A protein surface that mixes greasy side chains with charged and polar ones poses a double problem: a binder must cover the nonpolar patches without leaving buried polar groups unpaired. Here that surface is a largely helical site on an HPt domain-containing protein from Robiginitomaculaceae, and the binder is a 63-residue minibinder.

Target sequence: MNTQAIDFEHLNTYLGGEVSLIAEVFGLFKNQVEMWSKMMNADADDDSWASVMHSLKGSARAVGAARLAGLCAHGEELVGASNSPIRRAAHIDEIRFEIDRALIEIGRWEYRQTLASMRSGA

Starting binder: MEEKVEKVVKKLMDENPEMVKIKEKPGFDMEDILKRVVKIILKQGKDPEEPDIYEQIKGLISS

Modelled complex:
């Protein structure tokens, strides 16, 4: 099981290892998760709840955040008879923790690219 | 090819109109990013319109 929040092999498959494109995709992800994190609401109607979970799942898959995508897929199921604000609230906490892990890995990757761009040191 | 890149990107944007709003944010050109991603997929010999691949590209413009 991959314990990293971001599957970098997945990114190489889609983005051809192009550093500038990967950086832009990570920028998109940060904007998307910031938006979706604010929209997560344990008391939302089922359609709104499921829509946010589905959208966040898509964002996670696009950057290879498999654990986050799995949490979001499970979140999509917390509707109808499975809807409980207590369950949804706990699920939001898990999702936010995993978003933070992904953002940390992205920040580490970005820092390494900044250092690489300074390779001449001059 | 460029024709296929433009076709797929137009389809993605037409099917996800909320991404037009993101395109207008400073610092991000969503159309350019999508063109670059689709071009890379085509260079890999893959079909960007295959359902699995198309859904992954849509994840970049999540709505």
């Amino acid at each position: 099981m991959n314990t990293q929040a971001i599957d970098f092999e997945h990114l190489n498959t889609y983005l051809g290892g192009e550093v500038s494109l990967i950086a832009e995709v990570f920028g998109l992800f940060k904007n998307q998760v910031e938006m979706w994190s604010k929209m997560m609401n344990a008391d939302a109607d089922d359609d709104s709840w499921a829509s946010v979970m589905h959208s966040l799942k898509g964002s996670a898959r696009a950057v290879g955040a498999a654990r986050l995508a799995g949490l979001c897929a499970h979140g999509e199921e917390l509707v109808g008879a499975s809807n409980s604000p207590i369950r949804r609230a706990a699920h939001i906490d898990e999702i936010r923790f995993e978003i933070d892990r992904a953002l940390i890995e992205i920040g580490r990757w970005e820092y390494r690219q900044t250092l690489a761009s300074m390779r001449s040191g001059a | 090819m460029e024709e296929k890149v433009e076709k797929v990107v137009k389809k993605l944007m037409d099917e996800n109109p909320e991404m037009v709003k993101i395109k207008e944010k400073p610092g991000f050109d969503m159309e350019d990013i999508l063109k670059r991603v689709v071009k890379i997929i085509l260079k890999q010999g893959k079909d960007p319109e295959e359902p699995d691949i198309y859904e992954q590209i849509k994840g970049l413009i999540s709505s």

The structures and binding effects described here all come from computation, not experiment. Each design edits the parent, the best binder so far, and is compared with it. The first parent is the starting binder, which has no reliable modelled pose.

## Design 1

What do I33→V in binder helix 3 and L60→R in helix 4 do together?

Result: The pair is predicted to diminish binding. One edit trims a nonpolar side chain and the other adds charge, but neither parent nor variant docks reliably, so contacts offer no explanation.

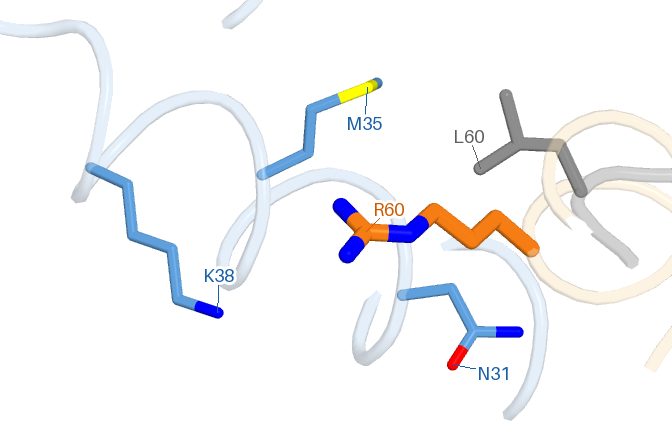
L60→R near target N31, M35 and K38, with the old binder overlaid on the new pose, the old side chain gray, the new orange and target residues blue. Here and below, any dashes link polar atoms that lie close in one sampled model; the discussion ignores those that don't recur across predictions.

## Design 2

How does the binder fare with Q44→T in helix 3 and I61→H in helix 4?

Result: These edits are also predicted to diminish binding. The pose stays uncertain, leaving no contacts to interpret.

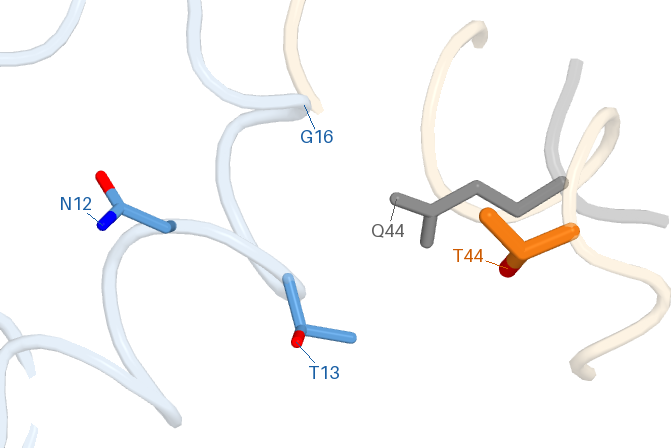
Q44→T near target N12, T13 and G16.

## Design 3

What follows from I61→F alone?

Result: Phenylalanine is predicted to diminish binding. The aromatic ring brings no settled pose, and the starting binder remains the parent.

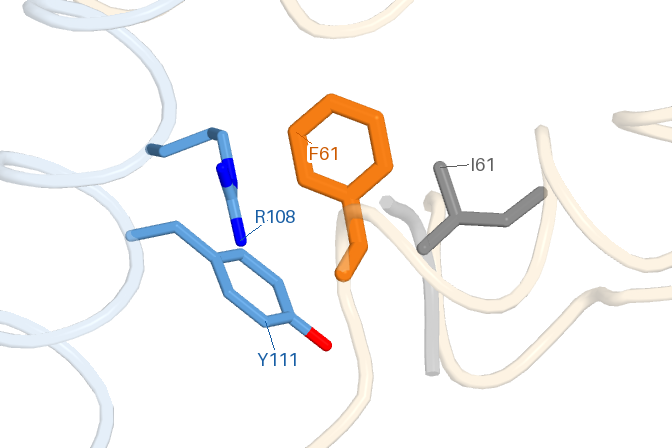
I61→F near target R108 and Y111, with the old binder overlaid on the new pose.

## Design 4

What happens with I40→N in helix 3 and Q56→L in helix 4?

Result: Together they are predicted to boost binding, and this design becomes the parent. A credible pose appears, with binder N40 against target L15 and binder L56 against target H10 and Y14. Leucine plausibly suits those rings better than polar glutamine does, though neither edit is tested alone.

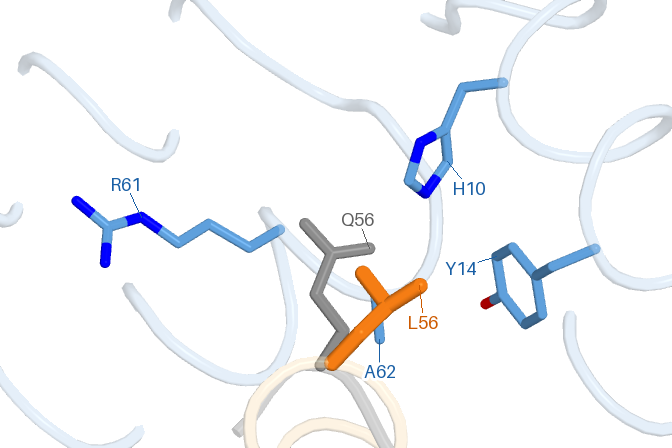
Q56→L near target H10, Y14, R61 and A62.

## Design 5

What is the effect of M30→L, V37→I and N40→S, all in helix 3?

Result: Predicted binding is essentially unchanged, so the parent stays. Binder residue 30 loses target L28, and residue 37 loses Y14 while keeping L15 and L21. Binder S40 still touches L15 and adds hydrogen bonds to the target backbone at Y14, L15 and G16. Gains and losses may cancel.

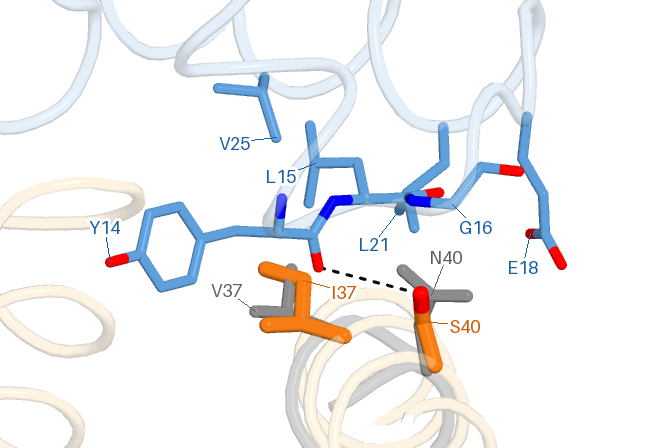
N40→S and V37→I near target Y14, L15, G16 and L21.

## Design 6

How do R36→I in helix 3 and I61→N affect binding?

Result: They are predicted to diminish binding sharply, and the pose becomes unreliable. Binder R36 lies against target L21 and forms a salt bridge with E24, a charge pairing isoleucine cannot make. Binder I61 only grazes target Q32, so arginine is the likelier loss.

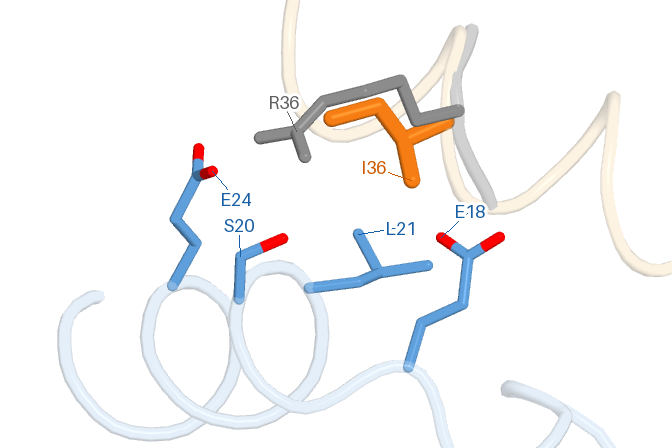
R36→I near target E18, S20, L21 and E24, overlaid on the parent's pose.

## Design 7

What comes of pairing F28→Y, in a binder loop, with L60→K?

Result: The pair is predicted to diminish binding greatly, with no dependable pose. In the parent, binder F28 rests on target G27, L28 and N31, while binder L60 contacts target V25 and A62 and makes a backbone hydrogen bond to Q32. Either the added hydroxyl or the new charge could be costly in these largely nonpolar surroundings.

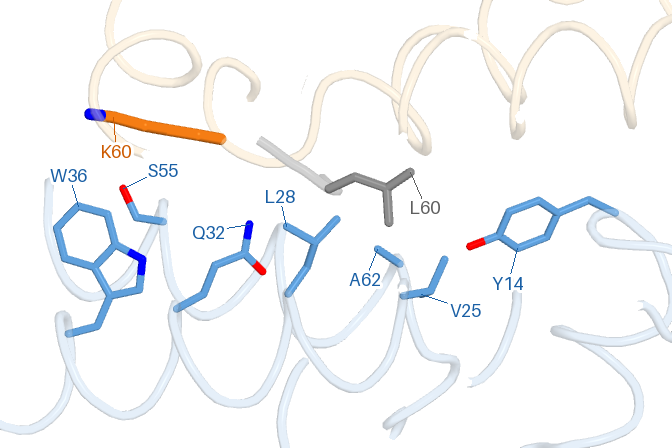
L60→K near target V25, Q32 and A62, overlaid on the parent's pose.

## Design 8

What happens when N40→W joins S63→F at the binder's tail?

Result: The two aromatics are predicted to diminish binding, and docking becomes uncertain. Binder N40 sits against target L15, whereas S63 just brushes target W36 and S55. Tryptophan may be too bulky at position 40, but the tail edit could also contribute.

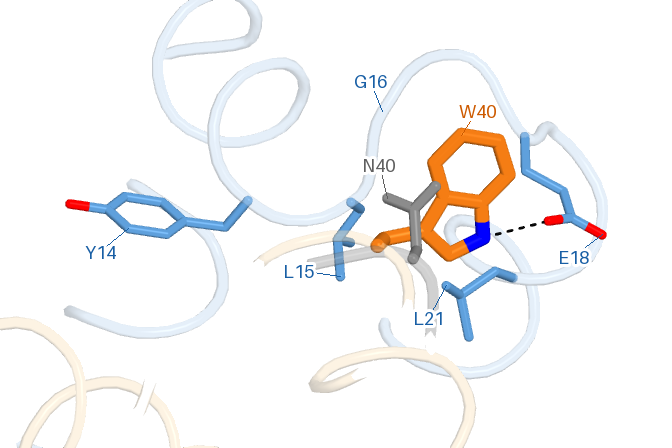
N40→W near target Y14, L15 and G16.

## Design 9

What does Q44→L do by itself?

Result: It leaves predicted binding about level, and the parent is kept. Binder residue 44 trades a hydrogen bond to the backbone of target T13 for packing against Y14, apparently an even exchange.

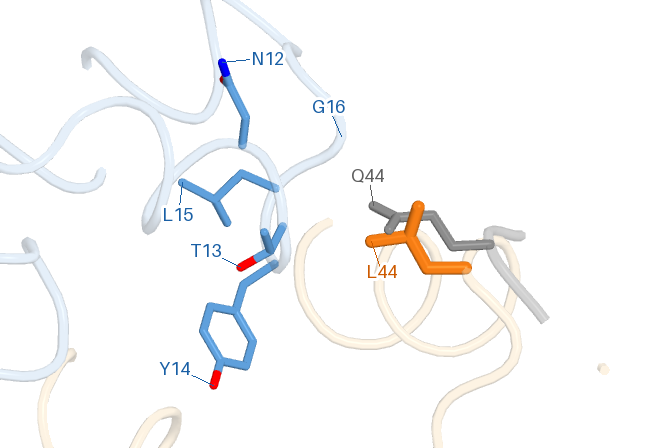
Q44→L near target T13 and Y14.

## Design 10

How does the binder respond to R36→V, V37→M and the tail edit S62→T?

Result: The combination is predicted to diminish binding severely, and no clear pose survives. Valine cannot reproduce binder R36's salt bridge with target E24. Methionine may fit poorly where binder V37 meets target Y14, L15 and L21. Threonine adds bulk where binder S62 touches target S55 and G58 and hydrogen bonds to the S55 backbone. These effects cannot be separated.

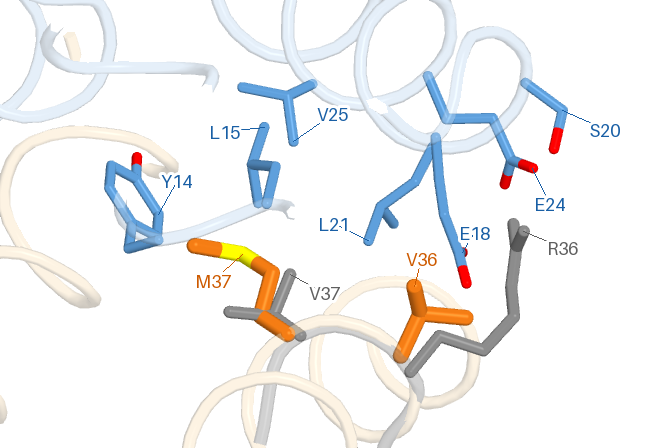
R36→V and V37→M near target Y14, L15, L21 and E24, overlaid on the parent's pose.

## Design 11

What is the outcome of G59→K in helix 4?

Result: This single edit is predicted to diminish binding sharply. Binder G59 skims target Q32, G58, S59 and A62, and with lysine the pose is no longer trustworthy. The helix probably approaches too closely here to admit a long, charged side chain.

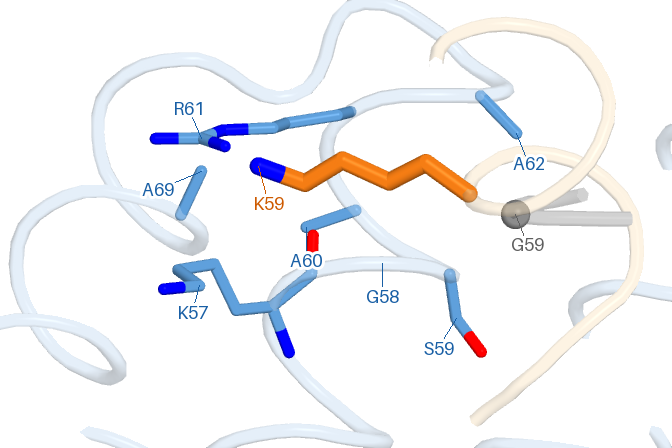
G59→K near target G58, S59, R61 and A62, overlaid on the parent's pose.

## Design 12

What is the outcome of K23→W in helix 2?

Result: This single edit is predicted to boost binding greatly, giving a new parent. Lysine has no persistent target contact, whereas tryptophan lies against target L28, N31, Q32, M35 and W36. Its broad ring likely buries nonpolar surface that lysine leaves uncovered. Binder M19 also reaches target W36, and binder S62 gains hydrogen bonds to Q32 and W36, although binder I33 loses target L28.

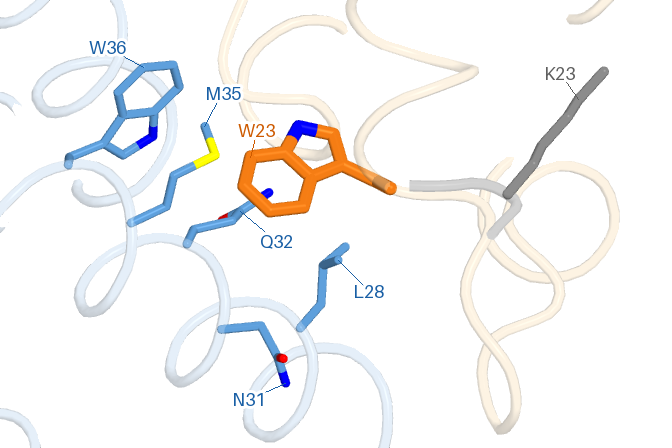
K23→W near target L28, N31, Q32, M35 and W36, with the old binder overlaid on the new pose.

## Design 13

What do I41→L in helix 3 and S62→G do together?

Result: They are predicted to diminish binding. Binder L41 gains contact with target Y14, but glycine gives up serine's hydrogen bonds to target Q32, W36 and S59, keeping only a backbone bond to S55. Binder W23 also loses target W36, and binder S63 its backbone bond to H54. These losses may outweigh the new packing.

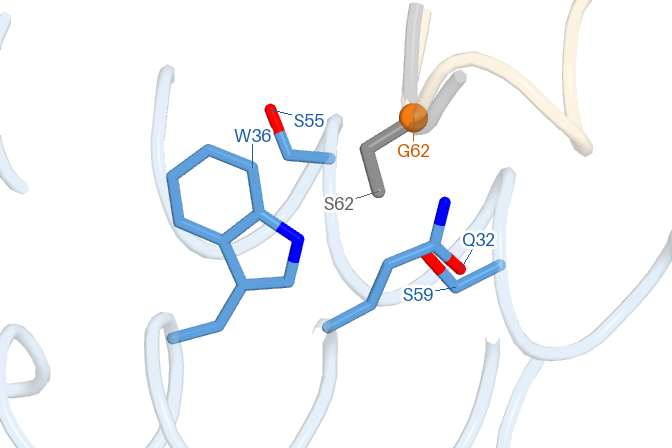
S62→G near target Q32, W36, S55 and S59.

## Design 14

How do D52→E in helix 4 and S62→E fare?

Result: The glutamates are predicted to diminish binding greatly. Binder residue 52 has no lasting target contact before or after. Binder E62 exchanges serine's contacts for a hydrogen bond to target H54, while binder W23 and S63 lose the same contacts as in Design 13. Glutamate may be too large or too charged for serine's place.

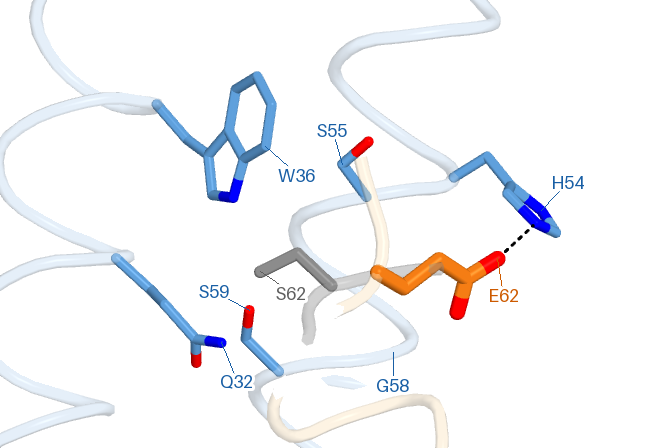
S62→E near target Q32, W36, H54, S55 and S59.

## Design 15

What follows from I22→A in helix 2 with R36→I?

Result: This pairing is predicted to diminish binding steeply, leaving no reliable pose. Alanine shortens the side chain that touches target M35. Isoleucine removes the charge of binder R36, which in this parent pairs with both E18 and E24 on the target. Either loss could matter.

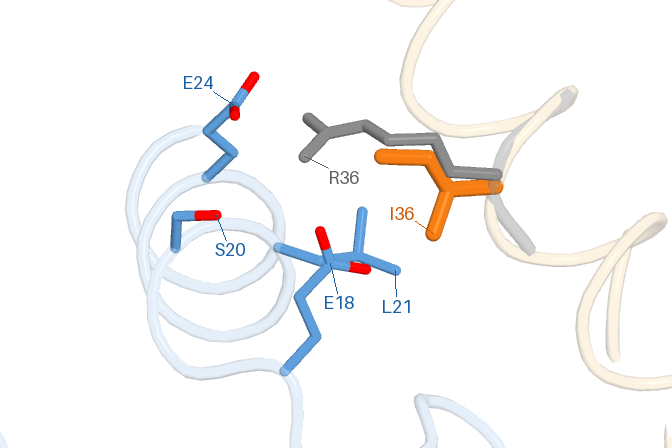
R36→I near target E18, S20, L21 and E24, overlaid on the parent's pose.

## Design 16

What happens with P26→L in helix 2, Q44→N and S62→G?

Result: The set is predicted to boost binding and becomes the parent. Binder L26 reaches target N31, which proline does not steadily touch, N44 preserves the bond to the target T13 backbone, and binder I33 regains target L28. Glycine again sheds serine's hydrogen bonds, and binder W23 and S63 again lose target W36 and H54. Since S62→G also appears in Design 13, the accompanying edits probably explain the different outcome.

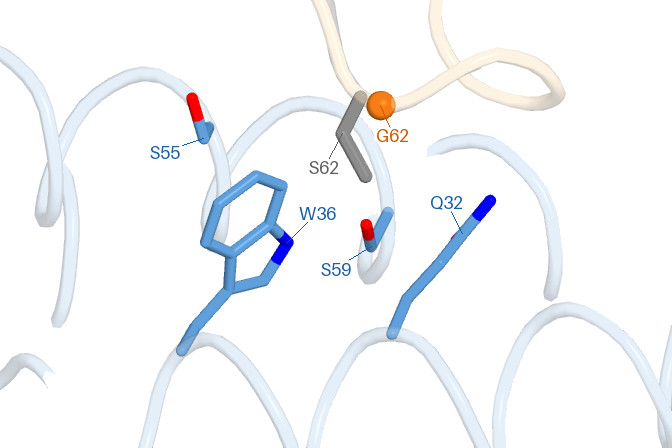
S62→G near target Q32, W36, S55 and S59.

## Design 17

How do L56→V and L60→H in helix 4 affect binding?

Result: They are predicted to boost binding, and both are carried forward. Binder V56 still touches target Y14, and H60 retains leucine's packing on target V25 and A62 and its backbone bond to Q32. Binder W23 recovers target W36 and binder K46 gains T13, while binder I33 loses target E24 and L28 and binder V37 loses Y14. These mixed shifts do not clearly explain the gain.

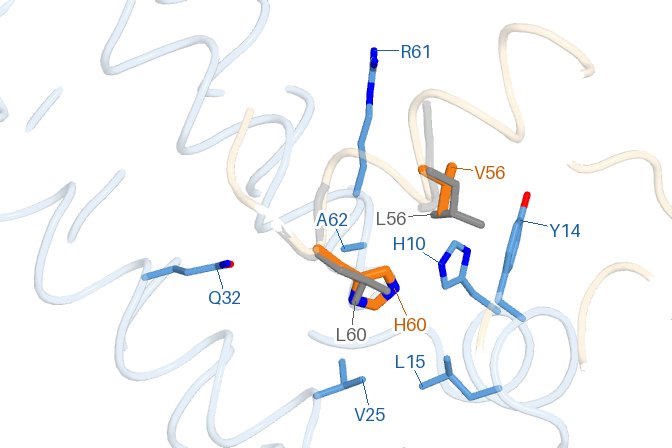
L60→H and L56→V near target Y14, V25, Q32 and A62.

## Design 18

What is the effect of F28→L with R36→L?

Result: The leucines are predicted to diminish binding severely, and the pose becomes uncertain. Binder F28's flat ring covers target G27, L28 and N31, which leucine may do less well. Leucine also cannot supply binder R36's salt bridges to target E18 and E24 or its hydrogen bond to S20.

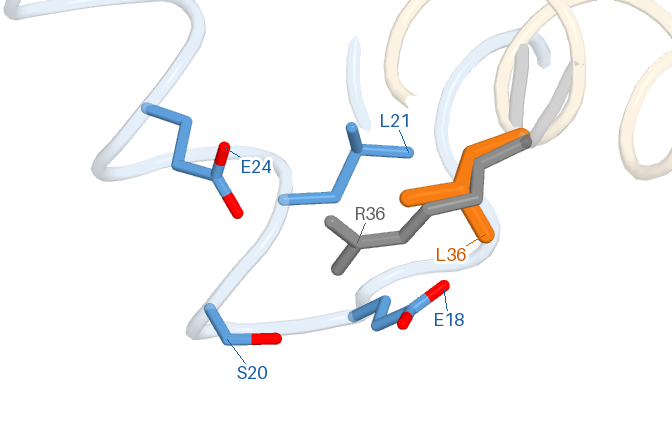
R36→L near target E18, S20, L21 and E24, overlaid on the parent's pose.

## Design 19

What do V37→G and I41→R do in helix 3?

Result: They are predicted to diminish binding greatly, with no settled pose. Glycine removes the side chain touching target L15 and L21 and may loosen the helix, while arginine puts charge where binder I41 meets target Y14. Either could be responsible.

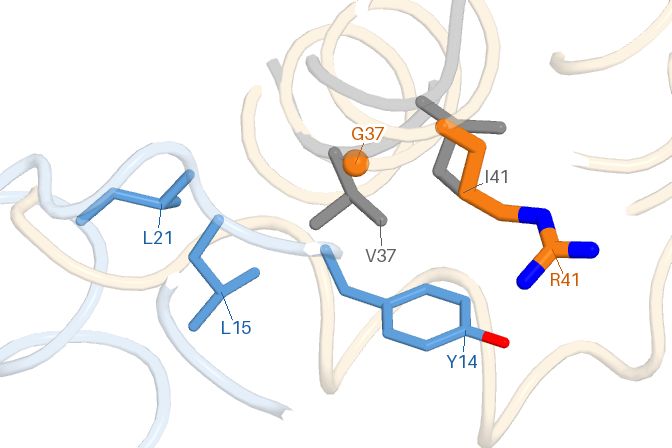
V37→G and I41→R near target Y14, L15 and L21, overlaid on the parent's pose.

## What this target wants

Design 17 is the best overall, with a confidently modelled interface and far better predicted binding than the start. It carries K23→W, P26→L, I40→N, Q44→N, Q56→V (by way of leucine), L60→H and S62→G.

Final binder: MEEKVEKVVKKLMDENPEMVKIWEKLGFDMEDILKRVVKNILKNGKDPEEPDIYEVIKGHIGS

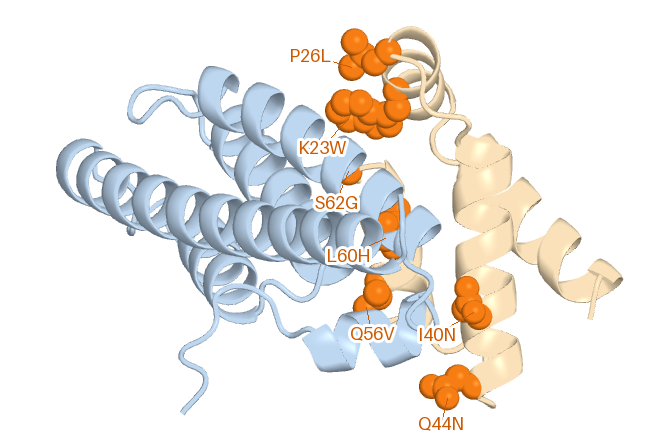
The final complex, with the target pale blue, the binder pale orange and side chains that differ from the start as orange spheres.

The predictions favor a large aromatic at binder position 23, against target L28, Q32, M35 and W36. Binder M19, I22, L26, F28 and M30 extend that nonpolar cover. Compact nonpolar side chains at binder 37, 41 and 56 suit target Y14, L15 and L21, with asparagine, or perhaps serine, at 40 bonding to the nearby backbone.

They also favor arginine at binder 36, facing target E18 and E24. Every design replacing it fares far worse, although each carries other edits. Binder 59 appears to need glycine's small size, and binder 60 accommodates histidine or leucine against target V25 and A62.

The clearest thing to avoid is lysine at binder 59. With less certainty, the predictions disfavor nonpolar replacements at 36, glycine at 37, tryptophan at 40, lysine or arginine at 60 and glutamate at 62.